Q: Which surface does this nanobody cover on its target, a bacterial MPN domain-containing protein?

Target: MLSLERRYVDEVIAHAREDAPNECCGIIAGRDGRPTQLYRAVNAEASPYRYNVDPKDLLRIYRDLDNHGWDVLAIYHSHTHTEAYPSPTDVSLAAWPEAYYLIVSLADEAKPVLRAFRIQDGRVTEHELQVVDDAGAHLDAAR

Starting nanobody: DVQLQASGGGSVQAGGSLRLSCVASQNIFDVPQAGWYRQVPGSQRERVALIIKDYTLVAGSVEGRFTISRDNAKNSIYLQMNNLKPEDSAVYYCRAGQSENYWGQGTQVTVSS

The predicted pose of the binder on its target:
Amino acid sequence: MLSLERRYVDEVIAHAREDAPNECCGIIAGRDGRPTQLYRAVNAEASPYRYNVDPKDLLRIYRDLDNHGWDVLAIYHSHTHTEAYPSPTDVSLAAWPEAYYLIVSLADEAKPVLRAFRIQDGRVTEHELQVVDDAGAHLDAAR
Amino acid sequence: DVQLQASGGGSVQAGGSLRLSCVASQNIFDVPQAGWYRQVPGSQRERVALIIKDYTLVAGSVEGRFTISRDNAKNSIYLQMNNLKPEDSAVYYCRAGQSENYWGQGTQVTVSS
């Protein structure tokens, strides 16, 4: 289960809308399964059909994670035309087996859909996404 | 089935050098990132060095001493370790791509004072 405060969900959706029709991407850092920071990244593909986190952004993000003792909790990206499910390309290029893959679909721009997955050994498993109030910083992933 | 073979470990005195090699059975080092990790028994694996496309990142504890490189023609990454210290003693693992299966068996590095 991935638990996110509302502000993270809103930021992912906002980023997806700003970058449309190109796919957006970014990283949500965490500690002990709790989100700590969201990093927007540049999609190095600049494409409406696939994404690749810009290498300079990824390097900067990893340095910041190390400085805070955080890990990669989730990788997010958007689908501007298709459902919120990993494409064959997303699966083949996945590089974070311990993280959640959070996908936002803008196939219906009025009703964005967010879903969370893990991608391990080419296998996709869906996980529950729980959205909590921003005051719900009391929510602990150890539940 | 992709297999990673890490090698080049051994025993050296402090101040010495070693070069680790990691060769893959398939071309898997053109994924977004690949790298080296190390583990002392009873501790979590720690990140030592990464290659992210054309960029490298090394842990602060090894900065200026360790260098990571890649040779895509040989499906290999390398870790050059210079000025080794006793605290660098660990099992070193290489990793590439998305899979937990890409850890291989690792190679032992032992640095004596």

A: It covers a target helix running from P55 to D66 and reaches the loop around A94 and A95. Numbering is sequential along each chain, with no antibody scheme. All structures and binding outcomes here are predicted rather than measured.

Q: The first trial edits the binder with P32A in CDR1 and G97M, Q98G and N101S in CDR3. Do you estimate stronger, weaker or unchanged binding?

A: Stronger, by this estimate. M97 gains packing on target W96, while binder positions 32 and 98 give up their holds on target A95 and A94. S101 only grazes the target. No single edit can take the credit, and all four enter the working design.

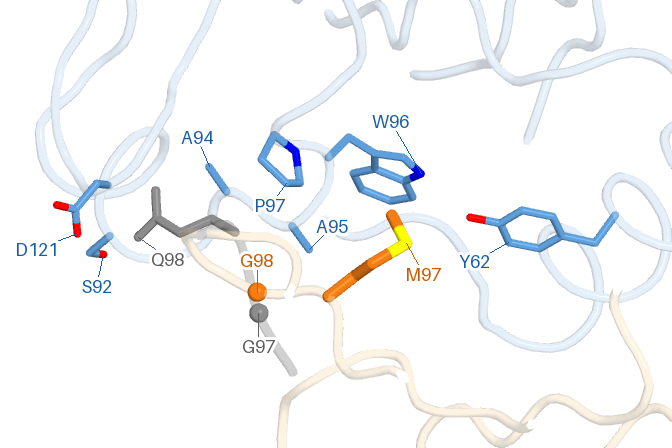
Q98G and G97M near target A94 to P97, with old side chains gray, new ones orange and target residues blue. The close-ups each come from a single predicted structure, whose polar contacts are dashed; the description keeps to bonds found in a majority of the models.

Q: True or false: S99Y in CDR3 strengthens predicted binding.

A: False; it weakens. Tyrosine rests against target D121 and G122, but serine's backbone hydrogen bond with D121 disappears, probably a poor exchange.

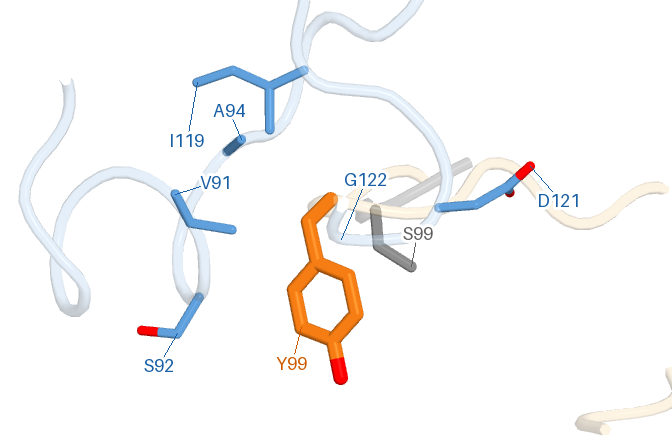
S99Y near target D121 and G122.

Q: Evaluate K53P and L57I in CDR2, with G98R and S101G: better, worse or equivalent?

A: Predicted to be far worse, with no reliable placement on the target. Binder K53 and L57 ordinarily lean on the target helix. Proline might distort their loop, but the cause cannot be separated out.

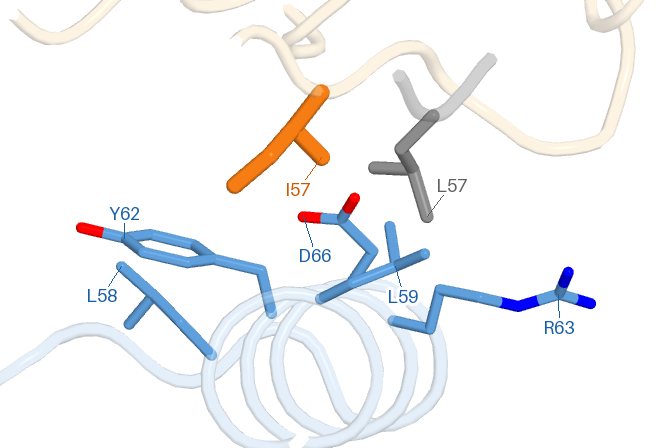
L57I near target L59 and R63.

Q: Would skipping R95H, M97I, G98I and S99W, all in CDR3, mean missing a better binder?

A: No, predicted binding declines. I97 packs on target A95 and P97, but histidine loses the salt bridge to target E98, and tryptophan loses the backbone bond with target D121. Either loss could matter.

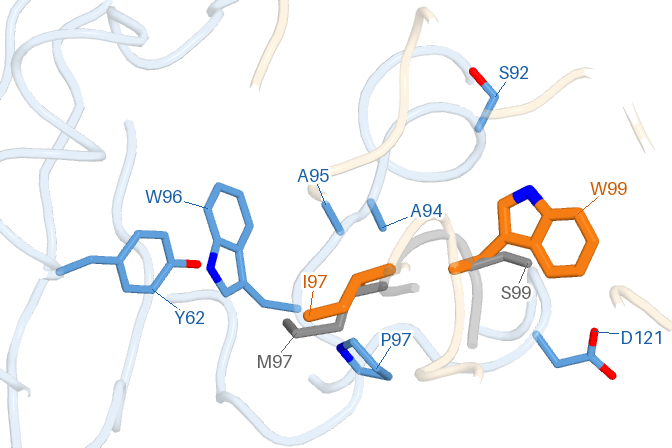
S99W and M97I near target A95, P97 and D121.

Q: Does L50F in CDR2, with R95E, compromise binding relative to the working design?

A: Yes, in the prediction. Leucine touches target L59 and Y62, whereas phenylalanine keeps only Y62. Reversing the binder's charge at 95 also removes the bridge to target E98.

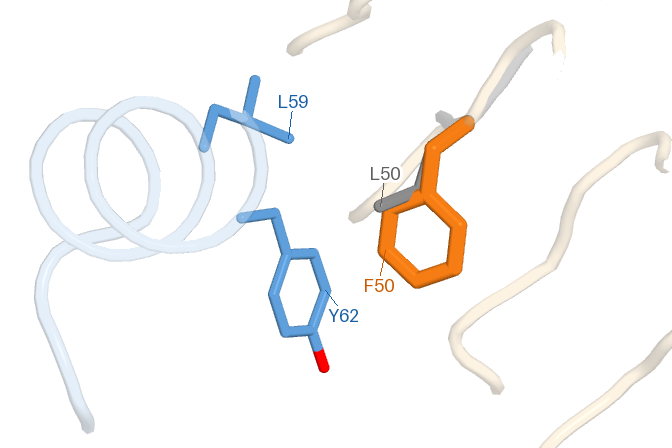
L50F beside target L59 and Y62.

Q: What is your estimate for I52L in CDR2 together with G98N?

A: Weaker predicted binding. Isoleucine nestles against target L58, L59 and Y62, while leucine hardly reaches L58. Asparagine, like glycine, merely brushes the target loop, so the lost packing is the likelier cause.

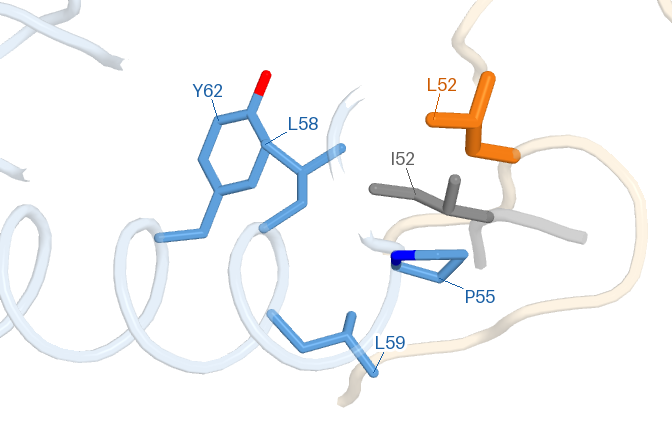
I52L near target L58, L59 and Y62.

Q: True or false: Y55T with L57K, both in CDR2, strengthens binding.

A: False; predicted binding is far weaker, and no dependable pose emerges. Binder Y55 covers target P55, K56 and L59, and binder L57 covers L59 and R63. Lysine might be repelled by that arginine, though neither edit is isolated.

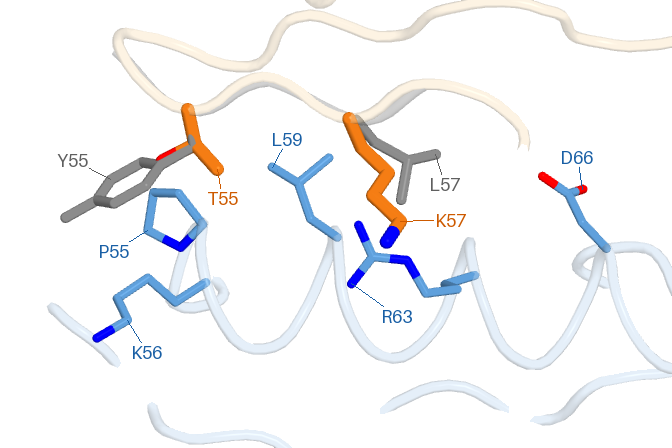
L57K and Y55T, laid onto the earlier pose, near target P55, K56, L59 and R63.

Q: Is I52L alone better, worse or equivalent?

A: Worse, as modelled. Leucine keeps target L58 but loses L59 and Y62. The two side chains are the same size, which suggests that branching close to the backbone suits this spot.

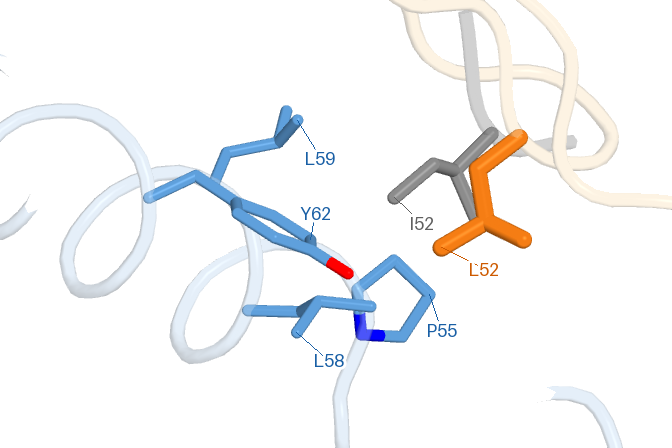
I52L alone beside target L58, L59 and Y62.

Q: Would I miss a better binder by dropping the combination of I52L, T56K, M97W and E100I?

A: No, it is predicted to be far worse and has no trustworthy pose. It repeats the unfavorable leucine and replaces binder M97 and E100, which touch target W96 and D121. Each edit's share is unknown.

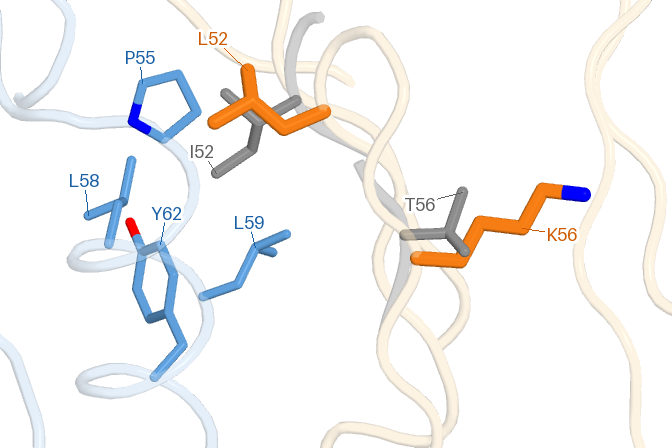
I52L and T56K near target P55, L58, L59 and Y62.

Q: Does L57V compromise binding?

A: Yes, by prediction. Valine still meets target L59 but loses R63, apparently lacking leucine's reach.

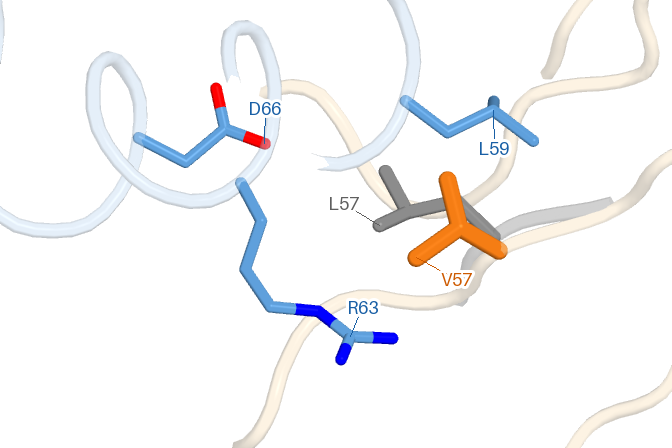
L57V near target L59 and R63.

Q: Would you expect I52V with S99R to strengthen, weaken or preserve binding?

A: Strengthen, by this estimate. Arginine keeps the backbone bond with target D121 and adds a salt bridge, another hydrogen bond and packing there. Valine, branched like isoleucine, retains target L58 and L59 but loses Y62. Arginine plausibly drives the gain, though it is not tested alone. Both edits carry forward.

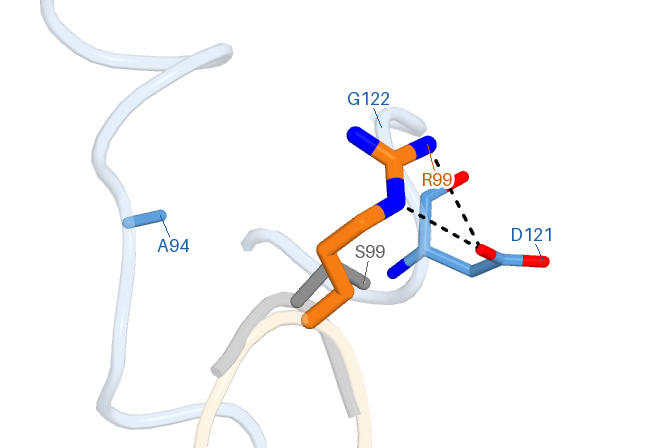
S99R near target D121 and G122.

Q: True or false: E100S in CDR3 strengthens binding.

A: True, predicted binding improves. Glutamate puts a negative charge beside target D121, whereas serine hydrogen-bonds to it. Relief of that repulsion probably helps, and S100 joins the working design.

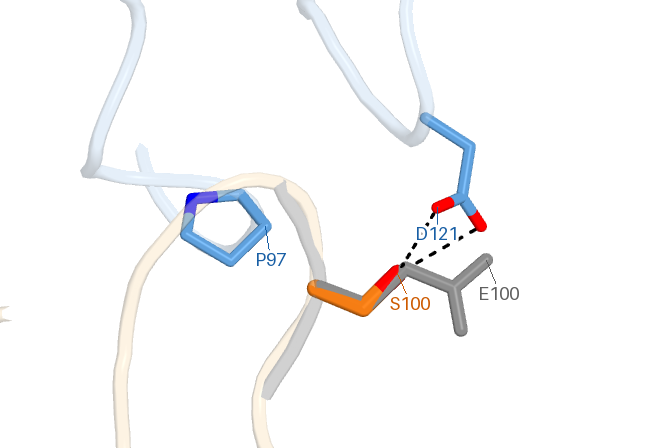
E100S near target P97 and D121.

Q: How do you rate Q33W in CDR1, combined with L57Q, G98F and S101V?

A: Far worse in the prediction, and the binder shifts. Tryptophan makes broad hydrophobic contact, including target I27, L58 and L65, but glutamine's hydrogen bonds to target Y62 and A95 vanish. Binder positions 95 and 101 also let go of target E98. The extra packing does not appear to compensate.

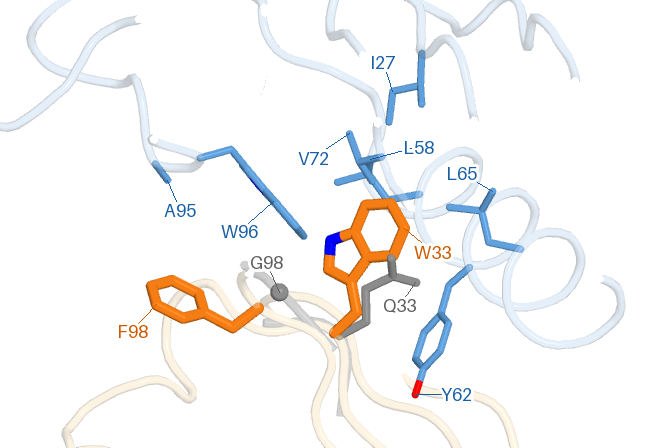
Q33W and G98F near target L58, Y62 and W96, with the old binder laid onto the new pose.

Q: I'm tempted to skip Q33E. Would I lose a better binder?

A: No, predicted binding falls sharply. Glutamate keeps the hydrogen bond to target Y62 but loses both the one to A95's backbone and the packing on W96. Unlike glutamine, it cannot donate to a backbone carbonyl, and its charge may sit badly among these nonpolar groups.

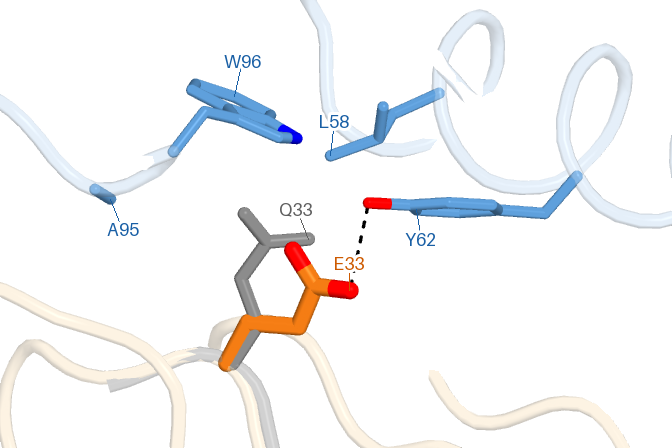
Q33E near target Y62, A95 and W96.

Q: Does Y55E compromise binding?

A: No, it is a predicted improvement and is kept. Both residues lie against target P55 and K56, so the contacts do not explain the gain. Attraction to the lysine is possible, although no salt bridge appears.

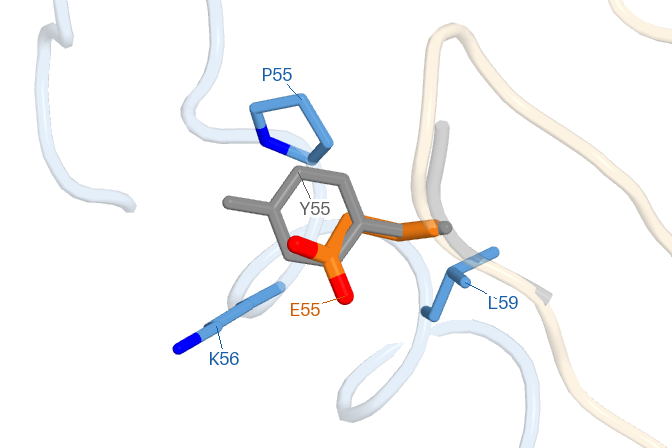
Y55E near target P55 and K56.

Q: What is your estimate for G98V?

A: Weaker, as computed. Valine only skims target A94, while binder Q33 and R99 each lose a hydrogen bond and M97 slips off target P97. R99 gains a backbone bond with target A94, but glycine's flexibility may seat the loop better overall.

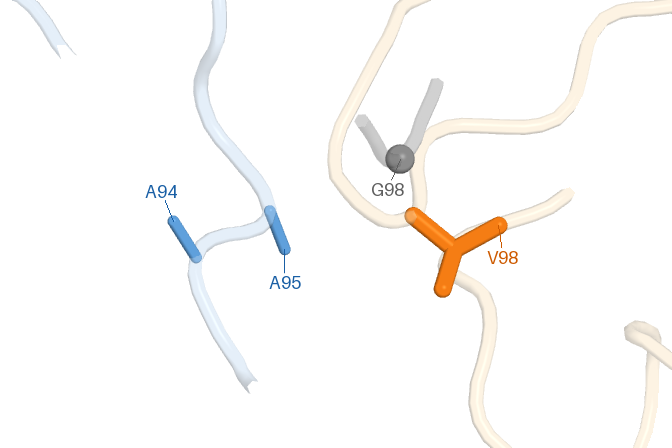
G98V near target A94 and A95.

Q: True or false: S100T strengthens binding.

A: False; predicted binding weakens. Serine now only brushes target P97 and D121, while threonine packs on D121. The contacts offer no clear reason for the decline.

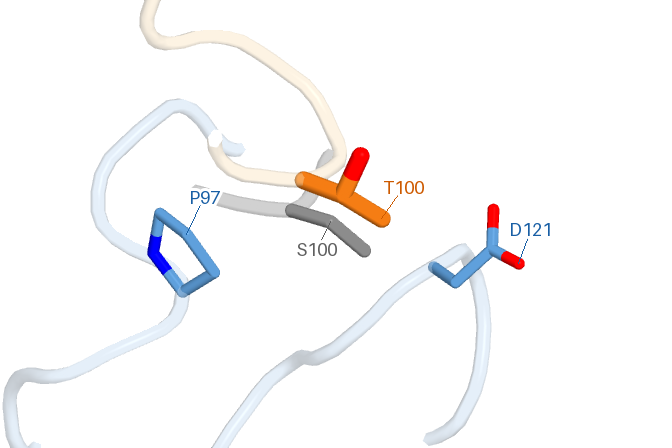
S100T near target P97 and D121.

Q: Evaluate Y102K in CDR3: better, worse or equivalent?

A: Worse, as modelled. Tyrosine scarcely meets target D121, and lysine finds no stable partner. Binder Q33 and R99 lose hydrogen bonds to the backbones of target A95 and D121, suggesting that tyrosine supports the loop indirectly.

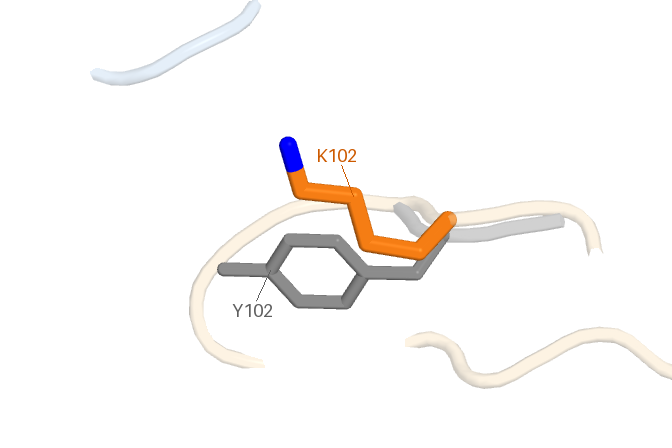
Y102K, with the old binder laid onto the new pose and no target residue close enough to draw.

Q: Which design comes out best?

A: The one carrying P32A, I52V, Y55E, G97M, Q98G, S99R, E100S and N101S. It is predicted to bind far better than the start, with a confidently modelled interface.

Final nanobody: DVQLQASGGGSVQAGGSLRLSCVASQNIFDVAQAGWYRQVPGSQRERVALIVKDETLVAGSVEGRFTISRDNAKNSIYLQMNNLKPEDSAVYYCRAMGRSSYWGQGTQVTVSS

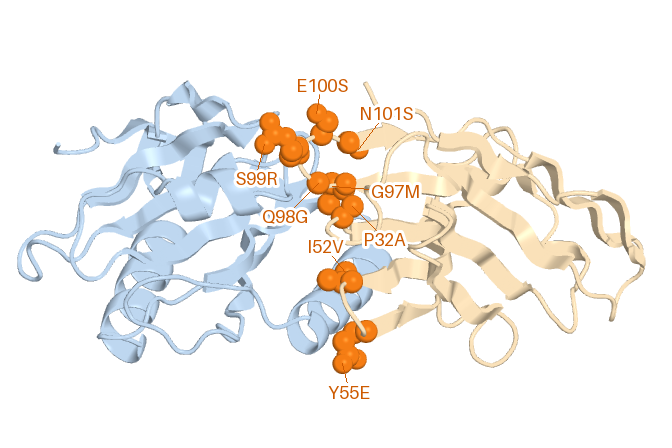
The final complex, target pale blue and binder pale orange, with side chains that differ from the start as orange spheres.

Q: What does this target want from a binder?

A: Along the helix, the predictions favor aliphatic side chains against target L58, L59 and Y62: leucine at binder 50 and 57, and valine or isoleucine at 52. Binder K53 and E55 cover the P55 end, and the unedited framework R47 pairs with target D66. Glutamine at binder 33 links target Y62 to the A95 loop.

In CDR3, they favor R95 and S101 facing target E98, M97 on target P97, and R99 against target D121, supported by G98, S100 and Y102. They disfavor acids at binder 33 or 100, leucine at 52, valine at 57 or 98, and aromatics at 99. The preferences at 50, 53, 95, 97 and 101 are less certain, because those positions change only in combination.